The target is small ribosomal subunit protein bS16c.

Target sequence: MVKLRLKRYGRKQQNTYRIVAIDAQSRREGRALEEVGFYNLRKDQTQLDILAIVNLIREGAQPTETVYDILRKAGIFERIKANP

Starting antibody Fv, numbered sequentially along each chain: VH: EVQLVESGAEVKKPGASVKVSCKASGYTFTYALIHWVRQAPGQRLEWMGWINPKIDYTKYSQKFQDRVTITRDTSASTAYMELSSLRSEDTAIYYCARSDNEIVGGIILTTAVELDYWGQGTLVTVSS VL: QSALTQPASVSGSPGQSITISCTGTSSDIGGNNYVSWFQQHPGKAPKLMLYDVSKRASGVSSRFSGSKSGNTASLTISGLQAEDEADYYCSSYLSFSRRVFGGGTKLTVL

Backbone model:
Amino acid sequence: MVKLRLKRYGRKQQNTYRIVAIDAQSRREGRALEEVGFYNLRKDQTQLDILAIVNLIREGAQPTETVYDILRKAGIFERIKANP
Amino acid sequence: EVQLVESGAEVKKPGASVKVSCKASGYTFTYALIHWVRQAPGQRLEWMGWINPKIDYTKYSQKFQDRVTITRDTSASTAYMELSSLRSEDTAIYYCARSDNEIVGGIILTTAVELDYWGQGTLVTVSS
Amino acid sequence: QSALTQPASVSGSPGQSITISCTGTSSDIGGNNYVSWFQQHPGKAPKLMLYDVSKRASGVSSRFSGSKSGNTASLTISGLQAEDEADYYCSSYLSFSRRVFGGGTKLTVL
């Protein structure tokens, strides 16, 4: 099962993250990681690889609650409904 | 007119580095990605990476990630590509190209992935 | 970085239609609609002709059309003209860090 989650980037108080796809059942650390986004909470900056994210969601990837909220604000789920 | 103008040809020795510039005009520099793509003589195009100039976020192809650095100067509307530890097989024409972003709910979406405008190319020759 | 397969060359006479194929896998062509085609004349930068499989870039003649079936994307040029003689590359966008190109097809107009 692939999950979409935040991964902290840099120092822990900088509030900078990457959005990553990770195989939750992978035995090897870092295996199948794909970076699909940038999230900076402090600067209110977010960039999404919408094309990769849409494909991953269609294949059953499950976002964490925080990533889900980011994707909802970006209109990703409405985009998926428009192109089932 | 959207225009991307690259710096002039370079001749380098193996082991050196090269830094190519790409000056953009005719659009708001921070509203599009700048990509770098190279083409060795008689070979296919190879995508190297991009930068989002608005947020200074970069992505690199796996082949080049250990040797390439892409930067920008927003006040000069210019992107740069630096390739280190040059080898003879790095002899190529280096192109910059752009692709648009989309913004929804204040979030940058990379949905426009066509490379619609290209620089004229910079020949980098690596020889001893 | 994987590659897309194109024929090395294709030829046609003025007025003919020709098709250039671009074959990949289910992950880079079959399940992916972000396929582009570029035209490159000698000594010039590539020019975007088609994107999203079949959409023409601004200013591109309706003689250029694109399609996809299975793991193969196709560029069709109808009413072939001398100025169409060039190299043609397909490309697929896969993700933030993955874009692949075909090996190119030299089109000769006889």
């Amino acid at each position: 099962m692939v999950k979409l989650r935040l991964k902290r980037y840099g120092r822990k108080q900088q509030n900078t993250y990457r959005i990553v796809a990770i195989d939750a059942q992978s035995r090897r650390e870092g295996r199948a990681l794909e970076e699909v986004g940038f999230y900076n909470l402090r600067k209110d900056q977010t960039q999404l690889d919408i094309l990769a994210i849409v494909n991953l969601i269609r294949e059953g990837a499950q976002p964490t609650e925080t990533v889900y909220d980011i994707l909802r604000k970006a209109g990703i789920f409405e985009r998926i409904k428009a192109n089932p | 007119e959207v225009q991307l103008v690259e710096s002039g040809a370079e001749v380098k020795k193996p082991g050196a580095s090269v830094k190519v510039s790409c000056k953009a005009s005719g659009y708001t520099f921070t509203y599009a990605l700048i990509h770098w793509v190279r083409q060795a003589p008689g070979q296919r195009l190879e995508w190297m990476g991009w930068i989002n100039p608005k947020i200074d976020y970069t992505k690199y192809s796996q082949k080049f990630q250990d040797r390439v650095t892409i930067t920008r100067d927003t006040s000069a509307s210019t992107a740069y590509m630096e390739l280190s530890s040059l080898r003879s097989e790095d002899t190529a024409i280096y192109y910059c190209a752009r692709s648009d972003n989309e913004i929804v709910g204040g979030i940058i979406l990379t949905t426009a992935v066509e490379l619609d405008y290209w620089g004229q190319g910079t020949l980098v020759t690596v020889s001893s | 970085q994987s590659a897309l397969t194109q024929p090395a060359s294709v030829s046609g006479s003025p007025g003919q239609s020709i098709t250039i194929s671009c074959t990949g896998t289910s992950s880079d062509i079959g399940g992916n609609n972000y396929v582009s085609w570029f035209q490159q004349h000698p000594g010039k930068a590539p020019k975007l002709m088609l994107y999203d499989v079949s959409k023409r870039a601004s200013g591109v003649s309706s003689r250029f059309s694109g399609s996809k079936s299975g793991n193969t994307a196709s560029l069709t040029i109808s009413g072939l003209q001398a100025e169409d003689e060039a190299d043609y590359y397909c490309s697929s966008y896969l993700s933030f860090s993955r874009r692949v190109f075909g090996g190119g097809t030299k089109l000769t107009v006889l």

The structures and binding effects described here may be plausible, but all are computed and none is measured.

The first candidate carries VH T111R, and its predicted binding improves on the starting design. Thr111, in CDR-H3, rests against the target's Ile50, whereas the arginine holds no steady contact in this model. The contacts therefore don't explain the gain. The edit is carried forward.

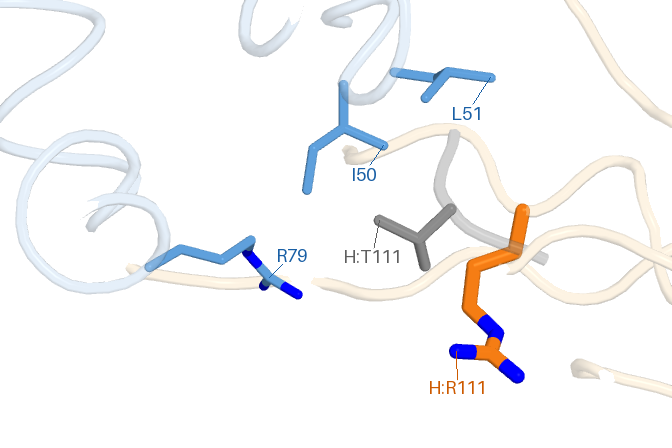
VH T111R near the target's Ile50, Leu51 and Arg79, with the old side chain in gray, the new one in orange and target residues in blue. Each close-up shows one of several predicted models, with close polar atoms joined by dashes; a bond that most other predictions lack is treated as absent in the text.

If we introduce VL L94V, we see roughly steady predicted binding. Leu94, in CDR-L3, only grazes the target's Ala52, and the shorter valine has no lasting contact. So marginal a contact probably offers little to lose. The best design so far keeps its leucine.

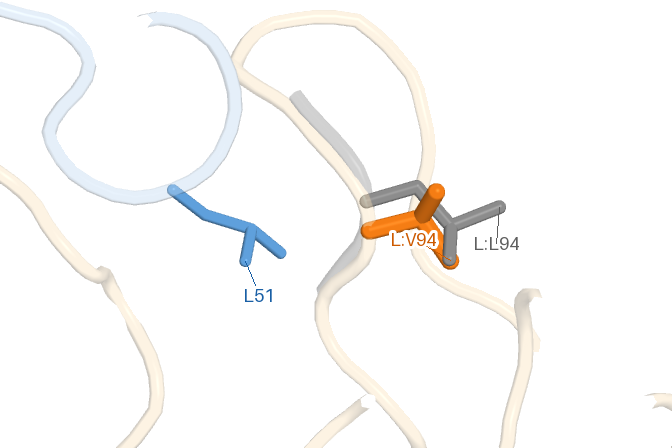
VL L94V near the target's Leu51.

The next candidate models VH I55H/VL S95T, which appears to impair binding severely. VH Ile55, in CDR-H2, lies against the target's Phe38, Gln45 and Gln47, but the more polar histidine keeps only Phe38. VL position 95, in CDR-L3, trades faint contacts with the target's Glu34 and Asp49 for one with Glu59. The pose shifts, VH Tyr57 leaves Phe38 and Gln47, and VH Lys59 loses its salt bridge to Glu35. Disruption along CDR-H2 is a likely cause, though neither edit can be blamed alone. Both are dropped.

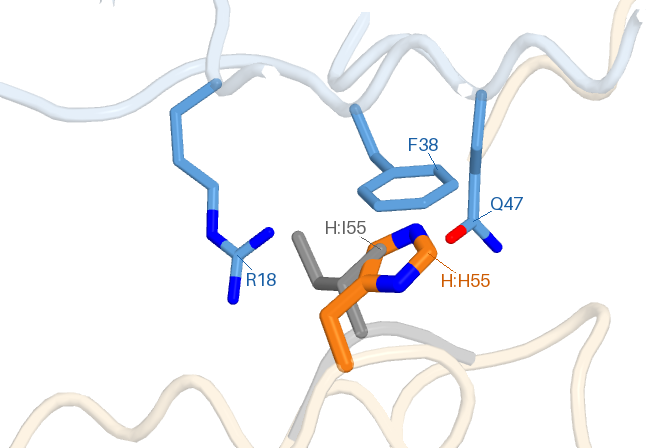
VH I55H with the target's Arg18, Phe38 and Gln47, the old binder laid onto the new pose.

The sequence containing VH I107V/I108N is predicted to bind much more loosely than the best design so far. In CDR-H3, Ile107 nestles between a target strand (Thr46, Leu48) and a helix (Ile70, Lys73, Ala74). Valine, one carbon smaller, no longer reaches Ile70 or Lys73. Asn108 preserves that position's backbone hydrogen bonds to Thr46 and Leu48 and its contact with Gln47. It even adds a hydrogen bond to the Thr46 backbone, while VH Asn101 gains one to Gln47. The extra polar contacts seem not to repay the lost packing, although the edits are not separated. Neither is kept.

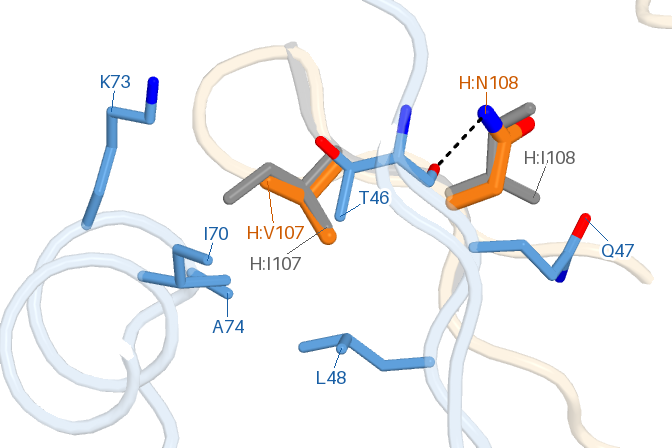
VH I107V/I108N with the target's Thr46, Gln47, Leu48, Ile70, Lys73 and Ala74.

For VH W50K/G105D, predicted binding is lower. VH Trp50, in CDR-H2, leans on the target's Gln47, while lysine instead forms salt bridges with Glu34 and Asp49. In CDR-H3, Gly105 just brushes the target's Lys73, and aspartate finds no stable partner. The pose moves, giving VH Thr30, Lys54 and Ile55 new contacts but breaking those of VH Asn52 with Gln47, Ile55 with Gln45 and Tyr57 with Arg18. New salt bridges evidently need not help when the surrounding interface rearranges. The pair is set aside.

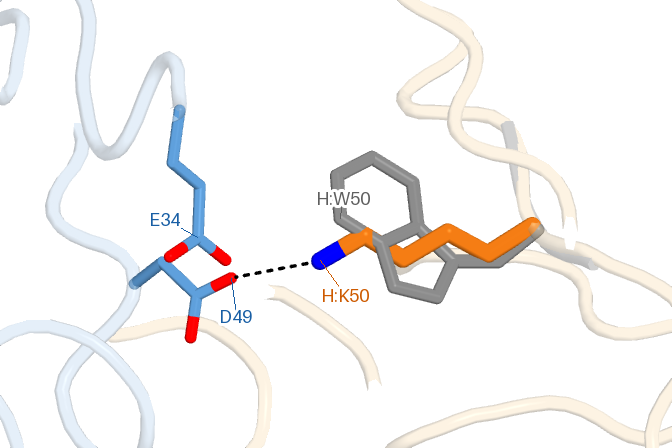
VH W50K with the target's Glu34 and Asp49, the old binder laid onto the new pose.

According to the prediction, the VH Y57P variant binds worse than the best design so far. Tyr57, in CDR-H2, spreads its ring over the target's Arg18, Gly37, Phe38 and Gln47 and hydrogen bonds to Glu35. Proline retains only Phe38, and VH Lys59 now sits close to the like-charged Arg18. New contacts from VH Val113 and VL Tyr34 to the target's Leu51 apparently cannot replace the broad aromatic cover. Tyrosine stays.

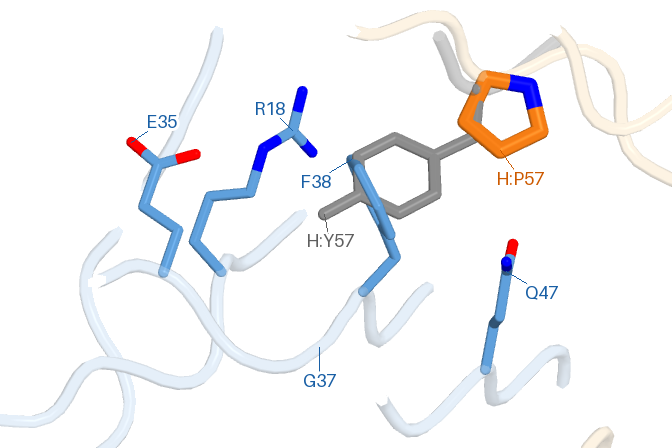
VH Y57P with the target's Arg18, Glu35, Gly37, Phe38 and Gln47.

With VH L109V, the predicted binding is weakened. Leu109, in CDR-H3, touches both Leu48 and Ile50 of the target, and valine reaches only Ile50. Both side chains are hydrophobic, so the loss probably reflects length and shape: valine branches close to the backbone and falls short of Leu48. The edit is discarded.

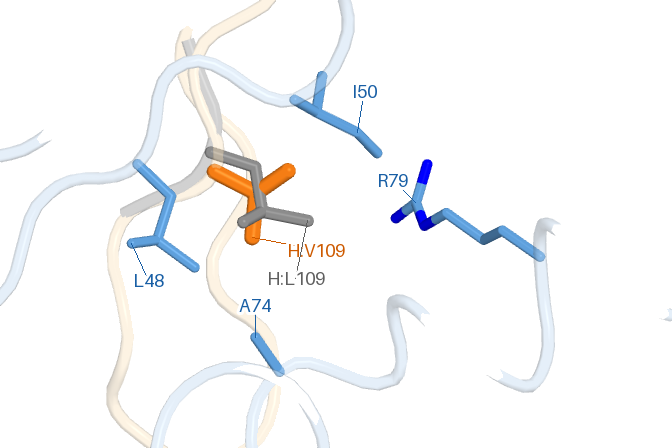
VH L109V with the target's Leu48, Ile50, Ala74 and Arg79.

If we introduce VH Y57S, the model gives far looser binding. Serine keeps a hydroxyl but only skims the target's Glu35, and all of the ring's contacts with Arg18, Gly37, Phe38 and Gln47 vanish. VH Val113 again picks up Leu51, without rescuing the candidate. Proline, which holds on to Phe38, loses less, suggesting that surface coverage matters here. Tyrosine is retained.

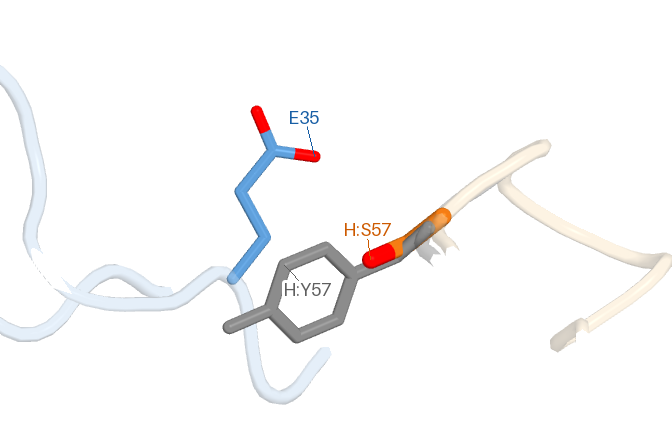
VH Y57S with the target's Glu35, the old binder laid onto the new pose.

Modeled next is VH E102Y/VL G31T, and it appears to impair binding. VH Glu102, in CDR-H3, forms a salt bridge with the target's Arg79, whereas the neutral tyrosine settles on no partner. VL position 31, in CDR-L1, has no steady target contact before or after, and VH Tyr57 gains a hydrogen bond to the Gly37 backbone. Losing the negative charge near Arg79 may be the cost, but replacing a flexible glycine could also matter. Neither edit goes forward.

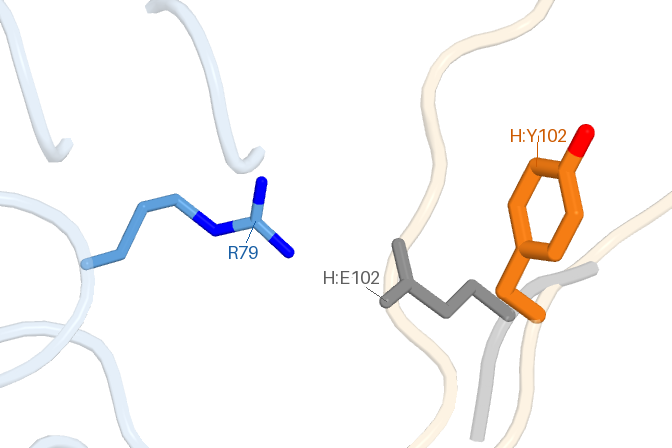
VH E102Y with the target's Arg79.

The sequence containing VH I107H binds far more loosely in the model. Histidine hydrogen bonds to the target's Thr46 and still meets Lys73 and Ala74, but it gives up Leu48 and Ile70, the most hydrophobic of isoleucine's partners. VH Val104 also loses Ala74, while VH Lys59 gains packing against Glu35. This single edit suggests that a polar ring is a poor substitute for aliphatic filling at this spot. Isoleucine stays.

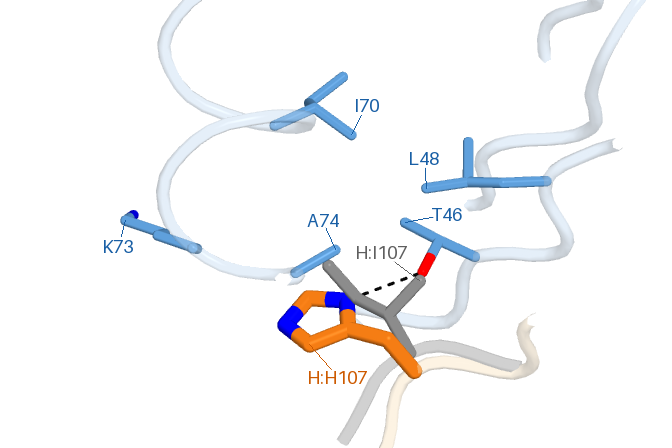
VH I107H with the target's Thr46, Leu48, Ile70, Lys73 and Ala74.

For VH I107Y, computed binding is lower than for the best design so far. Tyrosine keeps the target's Thr46, Ile70, Lys73 and Ala74 but misses Leu48. Holding Ile70 may be why it suffers less than histidine. Of the side chains tried here, only isoleucine reaches both Leu48 and Ile70, so fit seems to count for more than bulk. The edit is dropped.

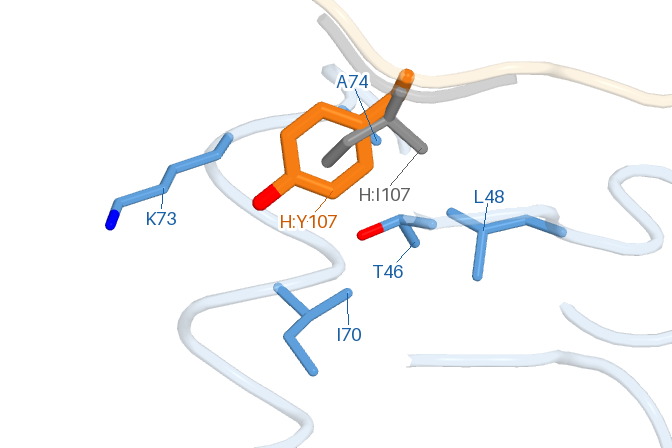
VH I107Y with the target's Thr46, Leu48, Ile70, Lys73 and Ala74.

According to the prediction, the VH F29S/VL V53D variant binds better than the best design so far. Neither VH position 29, in CDR-H1, nor VL position 53, in CDR-L2, makes steady contact with the target before or after. The one addition is a hydrogen bond from VL Asn32 to the target's Asn55. The edits may act indirectly by adjusting the loops, but the contacts don't show how, or which edit matters. Both are carried forward alongside VH T111R.

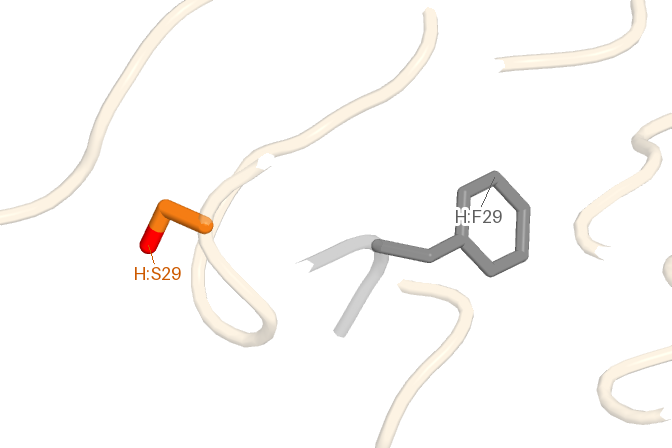
VH F29S, the old binder laid onto the new pose, with no target residue near enough to be drawn.

With VH Y57F/E102D, predicted binding is essentially unchanged. Phe57 still covers the target's Arg18, Phe38 and Gln47, though it loses Gly37 and the hydrogen bond to Glu35. Asp102 keeps the negative charge but is shorter and only grazes Arg79. VL Phe96 picks up Gly37, and VH Lys59 comes near the like-charged Arg18. Unless the effects offset each other, the ring at 57 matters more than its hydroxyl, and a full salt bridge at 102 is dispensable. The best design so far stands.

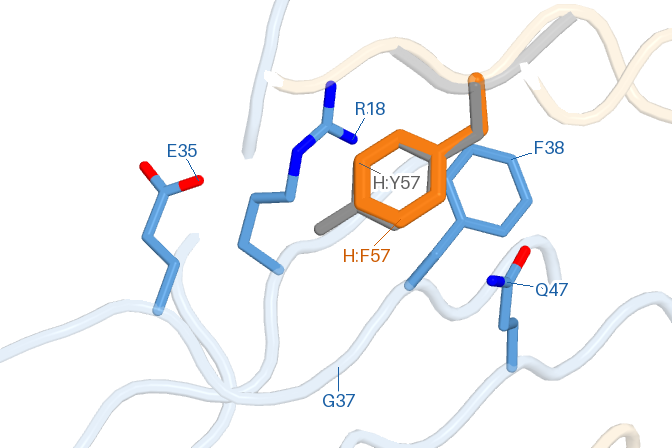
VH Y57F with the target's Arg18, Glu35, Gly37, Phe38 and Gln47.

If we introduce VH L33F/I55F, we see much looser predicted binding. In CDR-H1, Phe33 presses on the target's Gln47, which leucine only brushed. Phe55 keeps isoleucine's partners, Phe38, Gln45 and Gln47, and adds Thr46. VL Phe96 gains Gly37, while VH Ile107 slips off Ile70. Two bulky rings may crowd the area around Gln47, but these mostly added contacts don't readily explain so large a drop. Both edits are discarded.

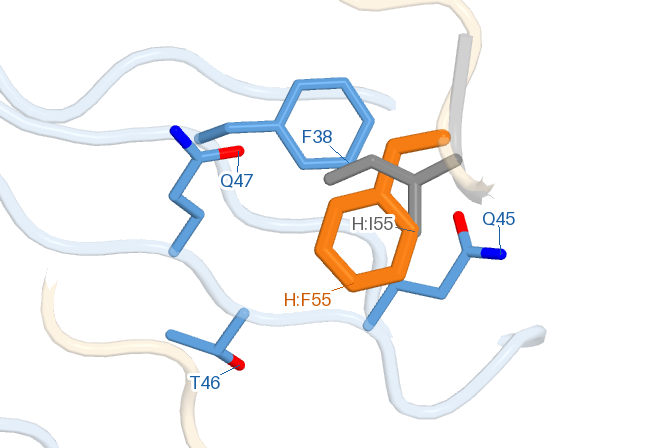
VH I55F with the target's Phe38, Gln45, Thr46 and Gln47.

The case modeled now is VH G105E/I108W, which appears to impair binding. Glu105 lies against the target's Lys73, which glycine hardly met, but forms no salt bridge. Trp108 keeps the backbone hydrogen bonds to Thr46 and Leu48 and the contact with Gln47, gaining no partner for its size. VH Ile107 again loses Ile70, hinting that one or both larger neighbors disturb its seating. The pair is not kept.

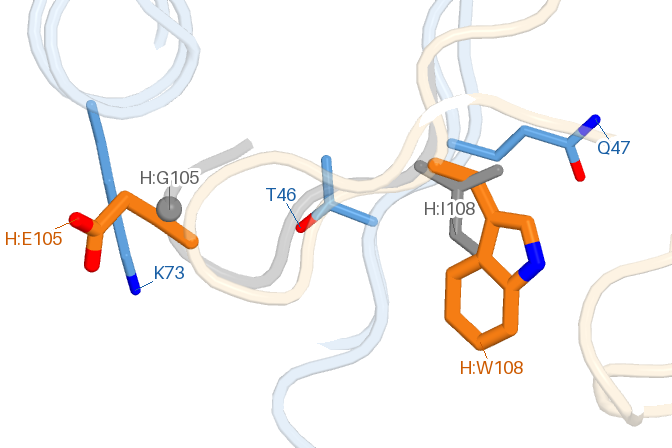
VH G105E/I108W with the target's Thr46, Gln47 and Lys73.

The best design overall combines VH F29S/T111R with VL V53D. It is predicted to bind far better than the start, with a confidently modeled interface in which VH Arg111 does rest against the target's Ile50.

Final sequence: VH: EVQLVESGAEVKKPGASVKVSCKASGYTSTYALIHWVRQAPGQRLEWMGWINPKIDYTKYSQKFQDRVTITRDTSASTAYMELSSLRSEDTAIYYCARSDNEIVGGIILTRAVELDYWGQGTLVTVSS VL: QSALTQPASVSGSPGQSITISCTGTSSDIGGNNYVSWFQQHPGKAPKLMLYDDSKRASGVSSRFSGSKSGNTASLTISGLQAEDEADYYCSSYLSFSRRVFGGGTKLTVL

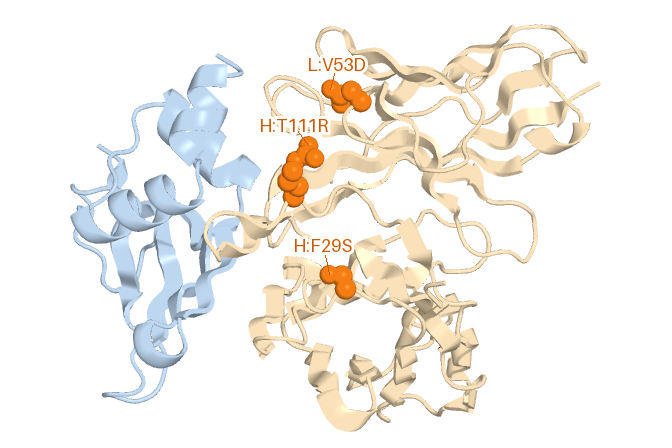
The final complex, with the target in pale blue, the binder in pale orange and the side chains that differ from the start as orange spheres.

The predictions favor a binder whose CDR-H3 runs along the target's strand, with backbone hydrogen bonds from VH Ile108 and Thr110 to Thr46, Leu48 and Ile50. Well-fitted aliphatic side chains accompany this pairing: isoleucine at VH 107 to reach both Leu48 and Ile70, and leucine at VH 109 to span Leu48 and Ile50. CDR-H2 does best with isoleucine at VH 55 and an aromatic ring at VH 57 over Arg18, Phe38 and Gln47.

Around this core, the favored design hydrogen bonds to Gln47 through VH Asn52 and Thr110, pairs VH Lys59 with Glu35, and keeps an acidic residue at VH 102 near Arg79. VL Tyr34, Tyr93 and Phe96 cover the target's Val36, Asp49 and Leu51, and VL Asn32 reaches Asn55, though none of these four was edited.

The predictions argue against shortening the core side chains, putting rings at VH 107, or trading packing for new polar contacts. Paired edits that add bulk around Gln47 or replace VH Gly105 also fare poorly. The modeled gains come from keeping the core intact and editing its edge or positions outside it, for reasons the contacts leave largely open.